# Reading a Charged Strand Surface: A Helical Minibinder on a DUF4440 Domain

The target was a DUF4440 domain-containing protein from Gemmatimonadota. The site addressed here lies mostly on its β-strands, and it poses a mixed chemical problem. Target residues V93, V94, A95 and L121 offer nonpolar surface, and Y100 adds an aromatic ring. Around them stand the basic residues R92, R98 and R137 and the acidic residues E102 and E135. A binder must cover the greasy part without leaving the charges poorly matched.

Every structure and every verdict on binding below was computed; nothing was measured in a laboratory.

Target sequence: MRALMMASIALTVVAGPLLGQSEALAEAGEVARDAWQRQATAVMMEQATRGIRVQLPGADPSAALSRKQGAALLTEYLSGAVEVETTVRTARVVAAGRGYVELRRRYRVAGTEEIRTETILLGYREEGDRWVLAELRITRN

The starting binder was a 64-residue minibinder that met this surface chiefly with its second helix, helped by helix 1, helix 3 and a loop.

Starting binder: MSEADKFVDALSDEEGRELADFIAKYPDFIEQAGFSADERRAMARLVSRFRGDPDLWEKFLKMQ

Predicted complex (target, then binder):
């Protein structure tokens, strides 16, 4: 099968950028992981497009937000939490120029011993040579 | 052949199965993301090939 793909140069050329897209997406996901671990909401939004959509647990997706609005929304959401560990679960290209990163977040409710786990799903679009965060959703596990 | 078809057709069986599994895990998030009709049809074809999930298939075909 791979020999046939080599003979199909146009398909091979399309597939080649997907390998580079995966590595760059994983790097974007690591930047996000670190920012979430530190509640660095301004850093989280540096990756974002203007007009990012944010969906908090149990809510509808937001309107399109500026980076500053997105950071303020997440700062408020994250208040009262002490971060324990955030890890990248997956980073996956799903179409040309469209990728997703799944983060697993563990945090403690401040003033208690209660540990909670959430999934943060980050939706990226490729713009030029970088991945730009266009949407995110937080769901409670 | 659309660009979305070319993307799906270039995947190995292992890559295709992993992508179909990911789509099946987050169907509502994929629905909300504004994929083109060509992309939705290619994803539906991929999911049909590797998962055989008629509810997921119908959801992707009906996304507006």
């Amino acid at each position: 099968m791979r020999a046939l793909m080599m003979a199909s140069i146009a398909l091979t050329v399309v597939a080649g950028p997907l390998l580079g897209q995966s590595e760059a997406l994983a790097e974007a996901g690591e930047v996000a992981r670190d920012a979430w671990q530190r509640q660095a909401t301004a850093v989280m939004m540096e990756q974002a497009t203007r007009g990012i959509r944010v969906q908090l647990p149990g809510a509808d997706p937001s309107a399109a937000l500026s980076r500053k609005q997105g950071a303020a929304l997440l700062t408020e959401y994250l208040s009262g939490a002490v971060e324990v560990e955030t890890t990248v679960r997956t980073a996956r290209v799903v179409a040309a120029g469209r990728g997703y990163v799944e983060l697993r977040r563990r945090y403690r409710v401040a003033g208690t011993e209660e540990i909670r786990t959430e999934t943060i799903l980050l939706g990226y679009r490729e713009e030029g040579d970088r991945w730009v965060l266009a949407e995110l959703r937080i769901t409670r596990n | 052949m659309s660009e979305a078809d070319k993307f799906v057709d270039a995947l190995s069986d292992e890559e295709g199965r992993e992508l179909a599994d990911f789509i099946a895990k987050y169907p509502d998030f994929i629905e909300q993301a504004g994929f083109s009709a060509d992309e939705r049809r290619a994803m539906a074809r991929l999911v049909s090939r590797f998962r055989g999930d008629p509810d997921l298939w119908e959801k992707f075909l009906k996304m507006q």

The starting binder was the first incumbent. Each trial altered the incumbent of the moment, and a change was carried forward only if the variant was predicted to bind better.

## Trial 1: Y to N at position 26

Binder Y26, on helix 2, hydrogen-bonded to target E102 and lay against E102 and L121. The change replaced its aromatic ring with a small, polar amide.

Note on Y to N at position 26: predicted binding went down by a wide margin, and the incumbent stayed. The model gave no dependable placement for N26, so its new contacts cannot be read. A likely reason is the loss of the ring that had covered L121.

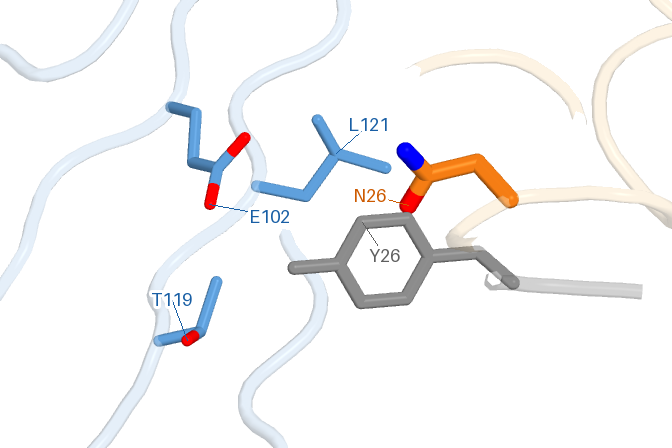
Y26N in close-up, with the old side chain gray, the new one orange, and target residues E102, T119 and L121 blue. Only one of the repeated predictions is pictured each time, with dashes for its possible hydrogen bonds; only those that persist from model to model count as bonds in the text.

## Trial 2: F to Y at position 22, with Y to L at position 26

Binder F22, also on helix 2, packed against target R92, V94 and Y100. Y26 again started with its hydrogen bond to E102 and its packing on E102 and L121. One change added a hydroxyl; the other removed one, along with a ring.

Once both changes were made, the binder was predicted to grip the target far more loosely than the incumbent did, so neither was kept. The interface was not reliably resolved. Leucine cannot make the side-chain hydrogen bond that Y26 had made, which may have contributed, but the pair does not divide the blame.

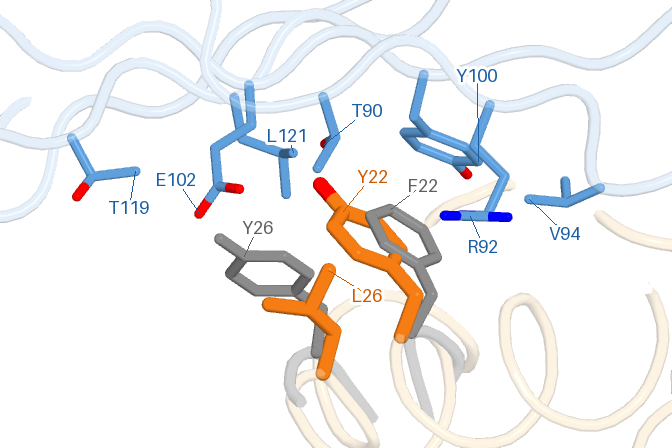
F22Y and Y26L laid onto the earlier design's pose, with target residues T90, R92, V94, Y100, E102, T119 and L121.

## Trial 3: E to L at position 18

Binder E18, on helix 2, formed a salt bridge with target R92. The change put a nonpolar side chain in place of the negative charge.

The reading on E to L at position 18 was a probable large loss in affinity, and the incumbent stood. No trustworthy contacts could be assigned to L18. The simplest inference is that R92 lost its charge partner.

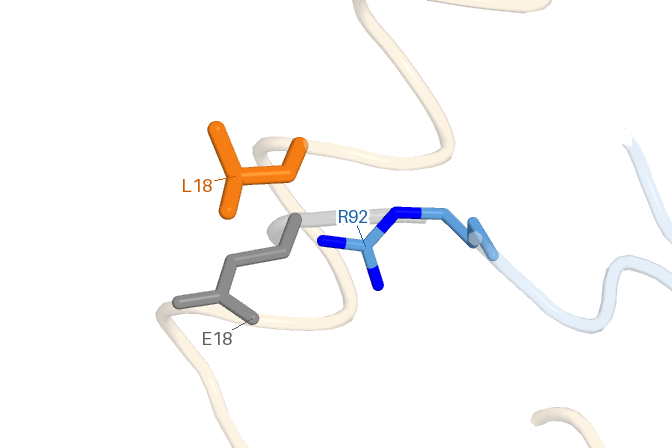
E18L in close-up beside target residue R92.

## Trial 4: F to L at position 22, with F to M at position 35

F22 packed on target R92, V94 and Y100, while binder F35, in the loop after helix 2, packed on V94, R98 and Y100. Both changes kept a nonpolar side chain but gave up an aromatic ring.

Under this pair, binding to the target was predicted to be much worse, and both changes were dropped. The model left the new contacts uncertain. Losing two rings near Y100 may have mattered, though the trial cannot say which loss counted more.

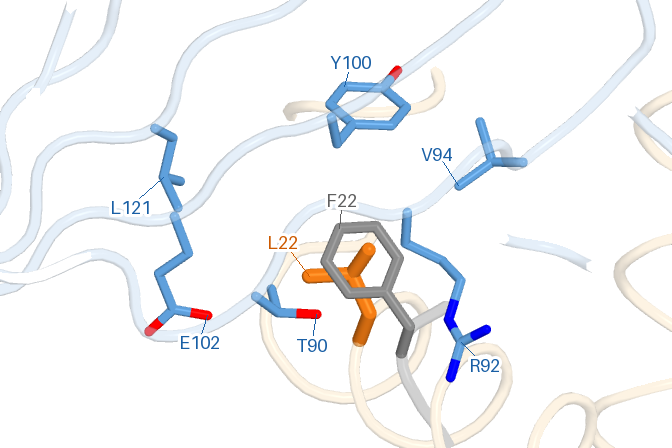
F22L in close-up, with target residues T90, R92, V94, Y100, E102 and L121.

## Trial 5: F to Y at position 22

This trial made the tyrosine change at position 22 by itself. F22 touched R92, V94 and Y100 on the target, and the new side chain differed only by a hydroxyl group.

In the F to Y variant, the interaction with the target was predicted to be greatly weakened, and F22 remained. Y22 had no reliable position in the model. The added polar group may have been poorly suited to a spot partly lined by V94.

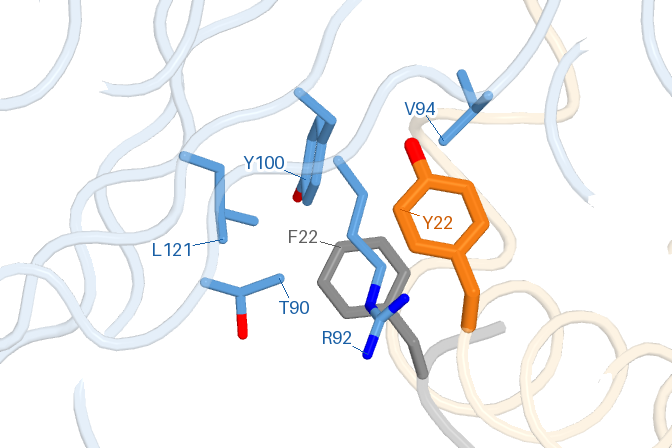
F22Y in close-up, with target residues T90, R92, V94, Y100 and L121.

## Trial 6: D to S at position 28

Binder D28, on helix 2, made a salt bridge with target R137. Serine is of similar size and still polar, but uncharged.

D to S at position 28 left the protein a weaker binder by prediction, a plain loss rather than a drastic one, and the incumbent was unchanged. Contacts for S28 could not be established. The missing negative charge opposite R137 is the likely cause.

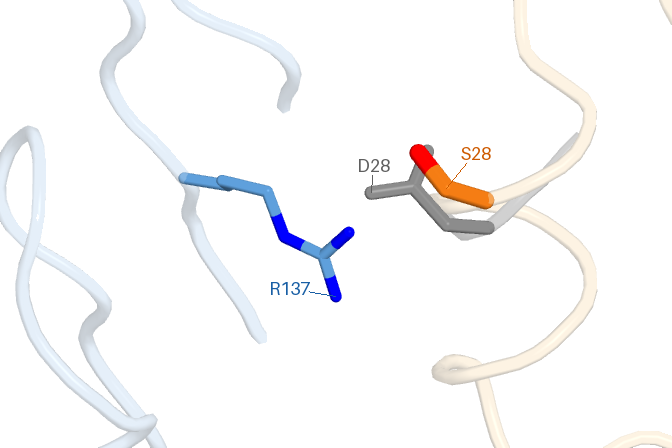
D28S in close-up beside target residue R137.

## Trial 7: E to F at position 18

The incumbent still had E18 paired with target R92. This change tested a large aromatic side chain there.

Note on E to F at position 18: predicted binding went down sharply, and E18 was retained. The modelled placement of F18 was too uncertain to interpret. As with leucine at this position, the shared feature was loss of the negative charge facing R92.

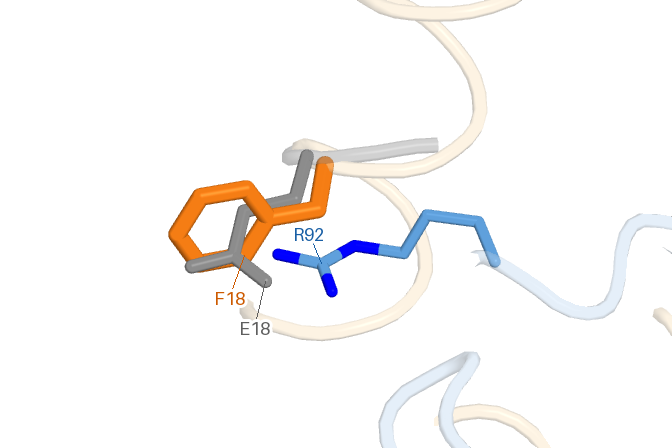
E18F in close-up beside target residue R92.

## Trial 8: K to R at position 6

Binder K6, on helix 1, had no lasting contact with the target. The change kept the positive charge and altered the group carrying it.

Once it was made, the binder was predicted to grip the target about as tightly as the incumbent did. The change was not carried forward. R6 had no lasting contact either, which fits the flat result.

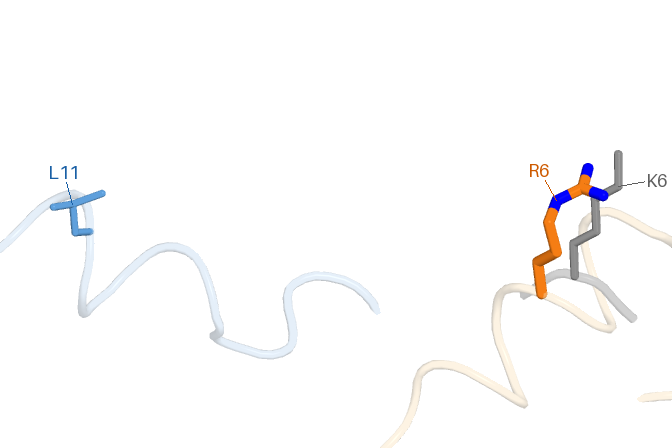
K6R in close-up, with target residue L11 the one drawn.

## Trial 9: A to G at position 33

Binder A33, near the end of helix 2, gave a backbone hydrogen bond to target R98. The change removed its only side-chain carbon.

The reading on A to G at position 33 was a probable loss in affinity, plain but not extreme, so alanine stayed. Whether the bond to R98 survived could not be determined. Glycine is more flexible than alanine, which may have made the helix end less orderly.

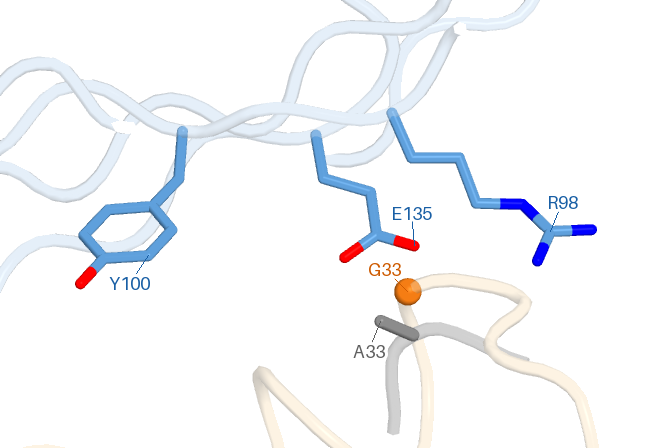
A33G in close-up, with target residues R98, Y100 and E135.

## Trial 10: F to L at position 7

Binder F7, on helix 1, packed on target L18, V93, V94 and A95. Leucine kept the nonpolar character but was smaller and had no ring.

Under F to L at position 7, binding to the target was predicted to be far worse, and F7 stayed. No firm contacts emerged for L7. The smaller side chain probably covered this nonpolar patch less fully.

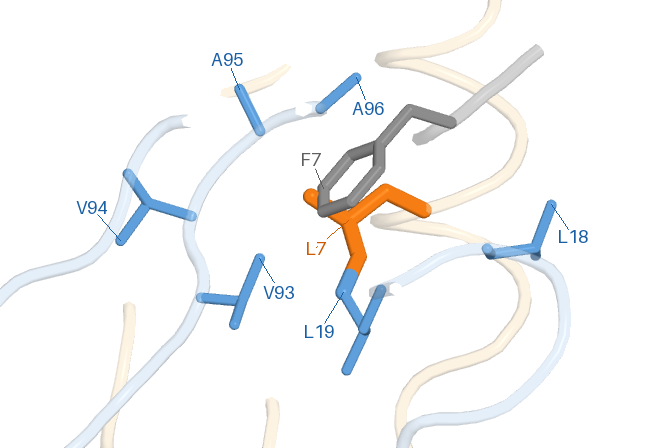
F7L in close-up, with target residues L18, L19, V93, V94, A95 and A96.

## Trial 11: K to R at position 6, with F to L at position 35

K6 had no lasting target contact. F35 packed on target V94, R98 and Y100, and its change exchanged a ring for a smaller nonpolar side chain.

In the double variant, the interaction with the target was predicted to be severely weakened, and neither change was adopted. Neither new residue was placed with confidence. Because K to R at position 6 had been neutral alone, suspicion falls on the lost ring at position 35, though a combined effect remains possible.

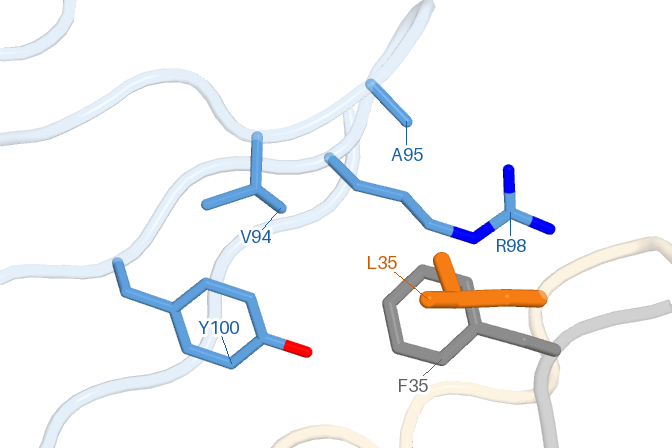
F35L in close-up, with target residues V94, A95, R98 and Y100.

## Trial 12: F to T at position 29

Binder F29, on helix 2, lay against target Y100, L121, E135 and R137. The change replaced a large aromatic side chain with a small one carrying a hydroxyl.

F to T at position 29 left the protein a much stronger binder by prediction, and the variant became the new incumbent. T29 still packed on Y100, L121 and R137, but no longer on E135. A smaller, more polar side chain may suit the charged edge better; the contacts alone do not account for so large a gain.

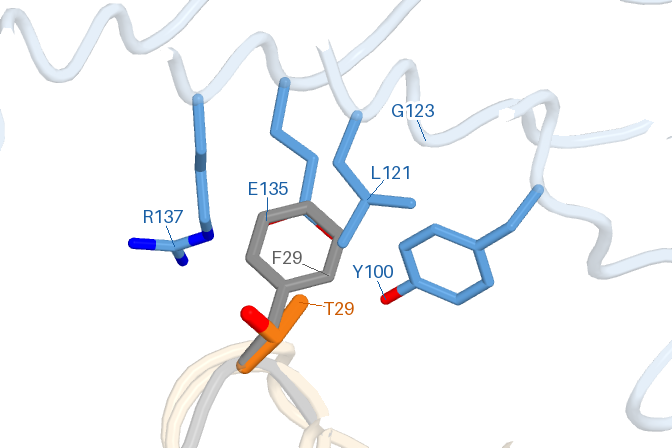
F29T in close-up, with target residues Y100, L121, G123, E135 and R137.

## Trial 13: L to M at position 11

With T29 now in place, attention moved to binder L11, in the loop after helix 1, which made only a marginal contact with target L18. Methionine is also nonpolar but longer and more flexible.

Note on L to M at position 11: predicted binding went down plainly, and L11 was kept. M11 had no lasting target contact, while F35 gained packing on A95. Losing so slight a contact hardly explains the result.

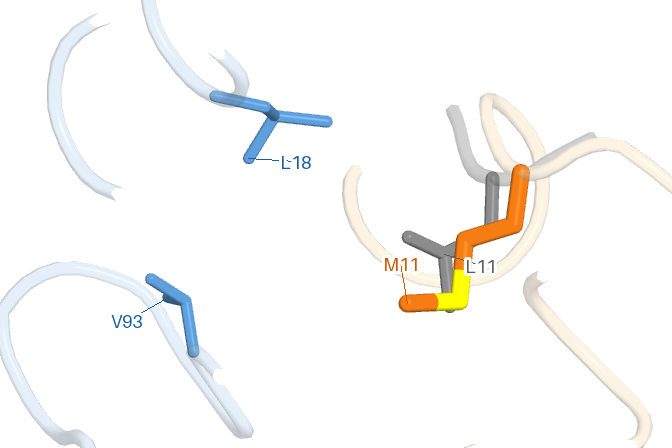
L11M in close-up, with target residues L18 and V93.

## Trial 14: P to A at position 27, with A to S at position 33

Binder P27, on helix 2, had no lasting target contact. A33 supplied the backbone hydrogen bond to target R98. The changes put alanine at the first position and a small hydroxyl-bearing side chain at the second.

Once both were made, the binder was predicted to grip the target more tightly than the incumbent did, a plain gain, and both were carried forward. A27 still touched nothing on the target. S33 kept the backbone bond to R98 and added hydrogen bonds to Y100 and E135; F22 gained packing on T90, while T29 lost its packing on Y100. The new polar contacts offer a plausible reason, but the share owed to P to A is unknown.

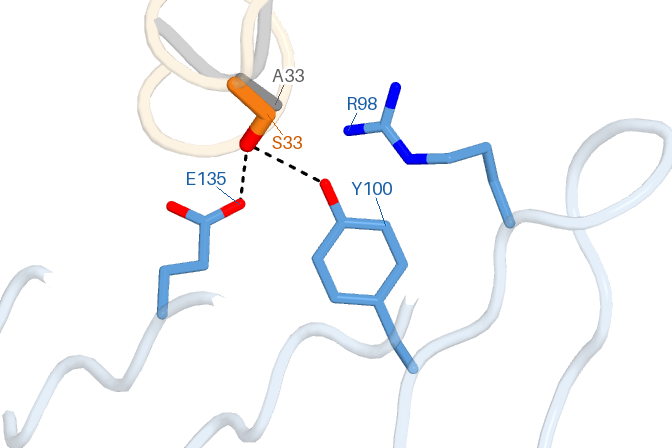
A33S in close-up, with target residues R98, Y100 and E135.

## Trial 15: F to W at position 22, with E to Y at position 39

In the new incumbent, F22 packed on target T90, R92, V94 and Y100, and binder E39, on helix 3, packed on A95. Both changes brought in bulky aromatic side chains.

The reading on this pair was a probable large loss in affinity, and both were set aside. The model could not settle the altered contacts. Extra bulk may have fitted poorly, but the two positions were not separated.

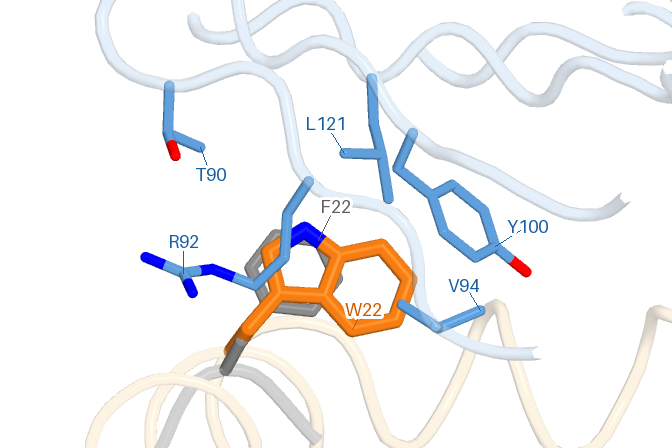
F22W laid onto the earlier design's pose, with target residues T90, R92, V94, Y100 and L121.

## Trial 16: D to E at position 13, with L to R at position 61

Binder D13, on helix 2, and L61, on helix 4, both lacked lasting target contacts. The first change kept a negative charge; the second replaced a nonpolar side chain with a positive one.

Under these changes, predicted binding to the target was essentially unaffected, and the incumbent remained. Neither new residue made a lasting contact, consistent with positions away from the interface.

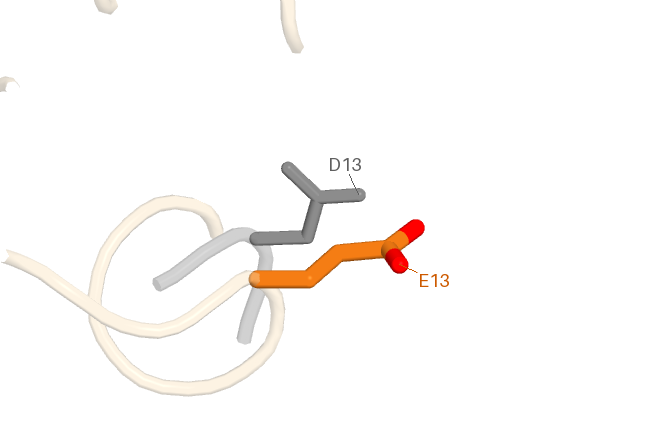
D13E in close-up, with no target residue near enough to be drawn.

## The best design

The best design was the incumbent set in trial 14. It carried F to T at position 29, P to A at position 27 and A to S at position 33, and was predicted to bind far better than the starting binder.

Final binder: MSEADKFVDALSDEEGRELADFIAKYADTIEQSGFSADERRAMARLVSRFRGDPDLWEKFLKMQ

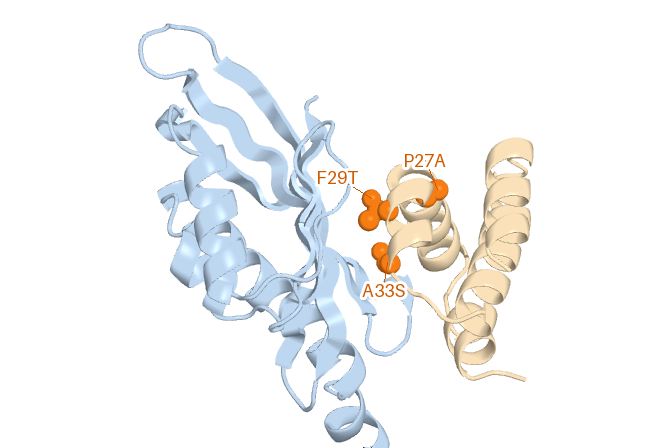
The whole final complex, with the target pale blue, the binder pale orange, and the side chains that differ from the start shown as orange spheres.

## What this target wants from a binder

The predictions favor a nonpolar, aromatic core. Phenylalanine at binder position 7 covers V93, V94 and A95, and leucine there was predicted to be much worse. At position 22, phenylalanine is also favored: tyrosine failed alone, while leucine and tryptophan failed only in pairs. Position 35 likewise seems to want phenylalanine, although both of its replacements were tested alongside other changes.

Around that core, charge should be matched. Position 18 calls for a negative side chain facing R92, and position 28 for one facing R137. Tyrosine at position 26 serves both needs, covering L121 and hydrogen-bonding to E102.

Near E135 and R137, small hydroxyl-bearing side chains look favorable. Threonine at position 29 earned its place alone; serine at position 33 did so only together with alanine at position 27. Glycine at position 33 is best avoided.

The main things to avoid are uncharged replacements opposite the arginines and casual substitutions in the aromatic core. Changes away from the interface were often neutral, but position 11 warns that a slight contact does not guarantee a harmless change.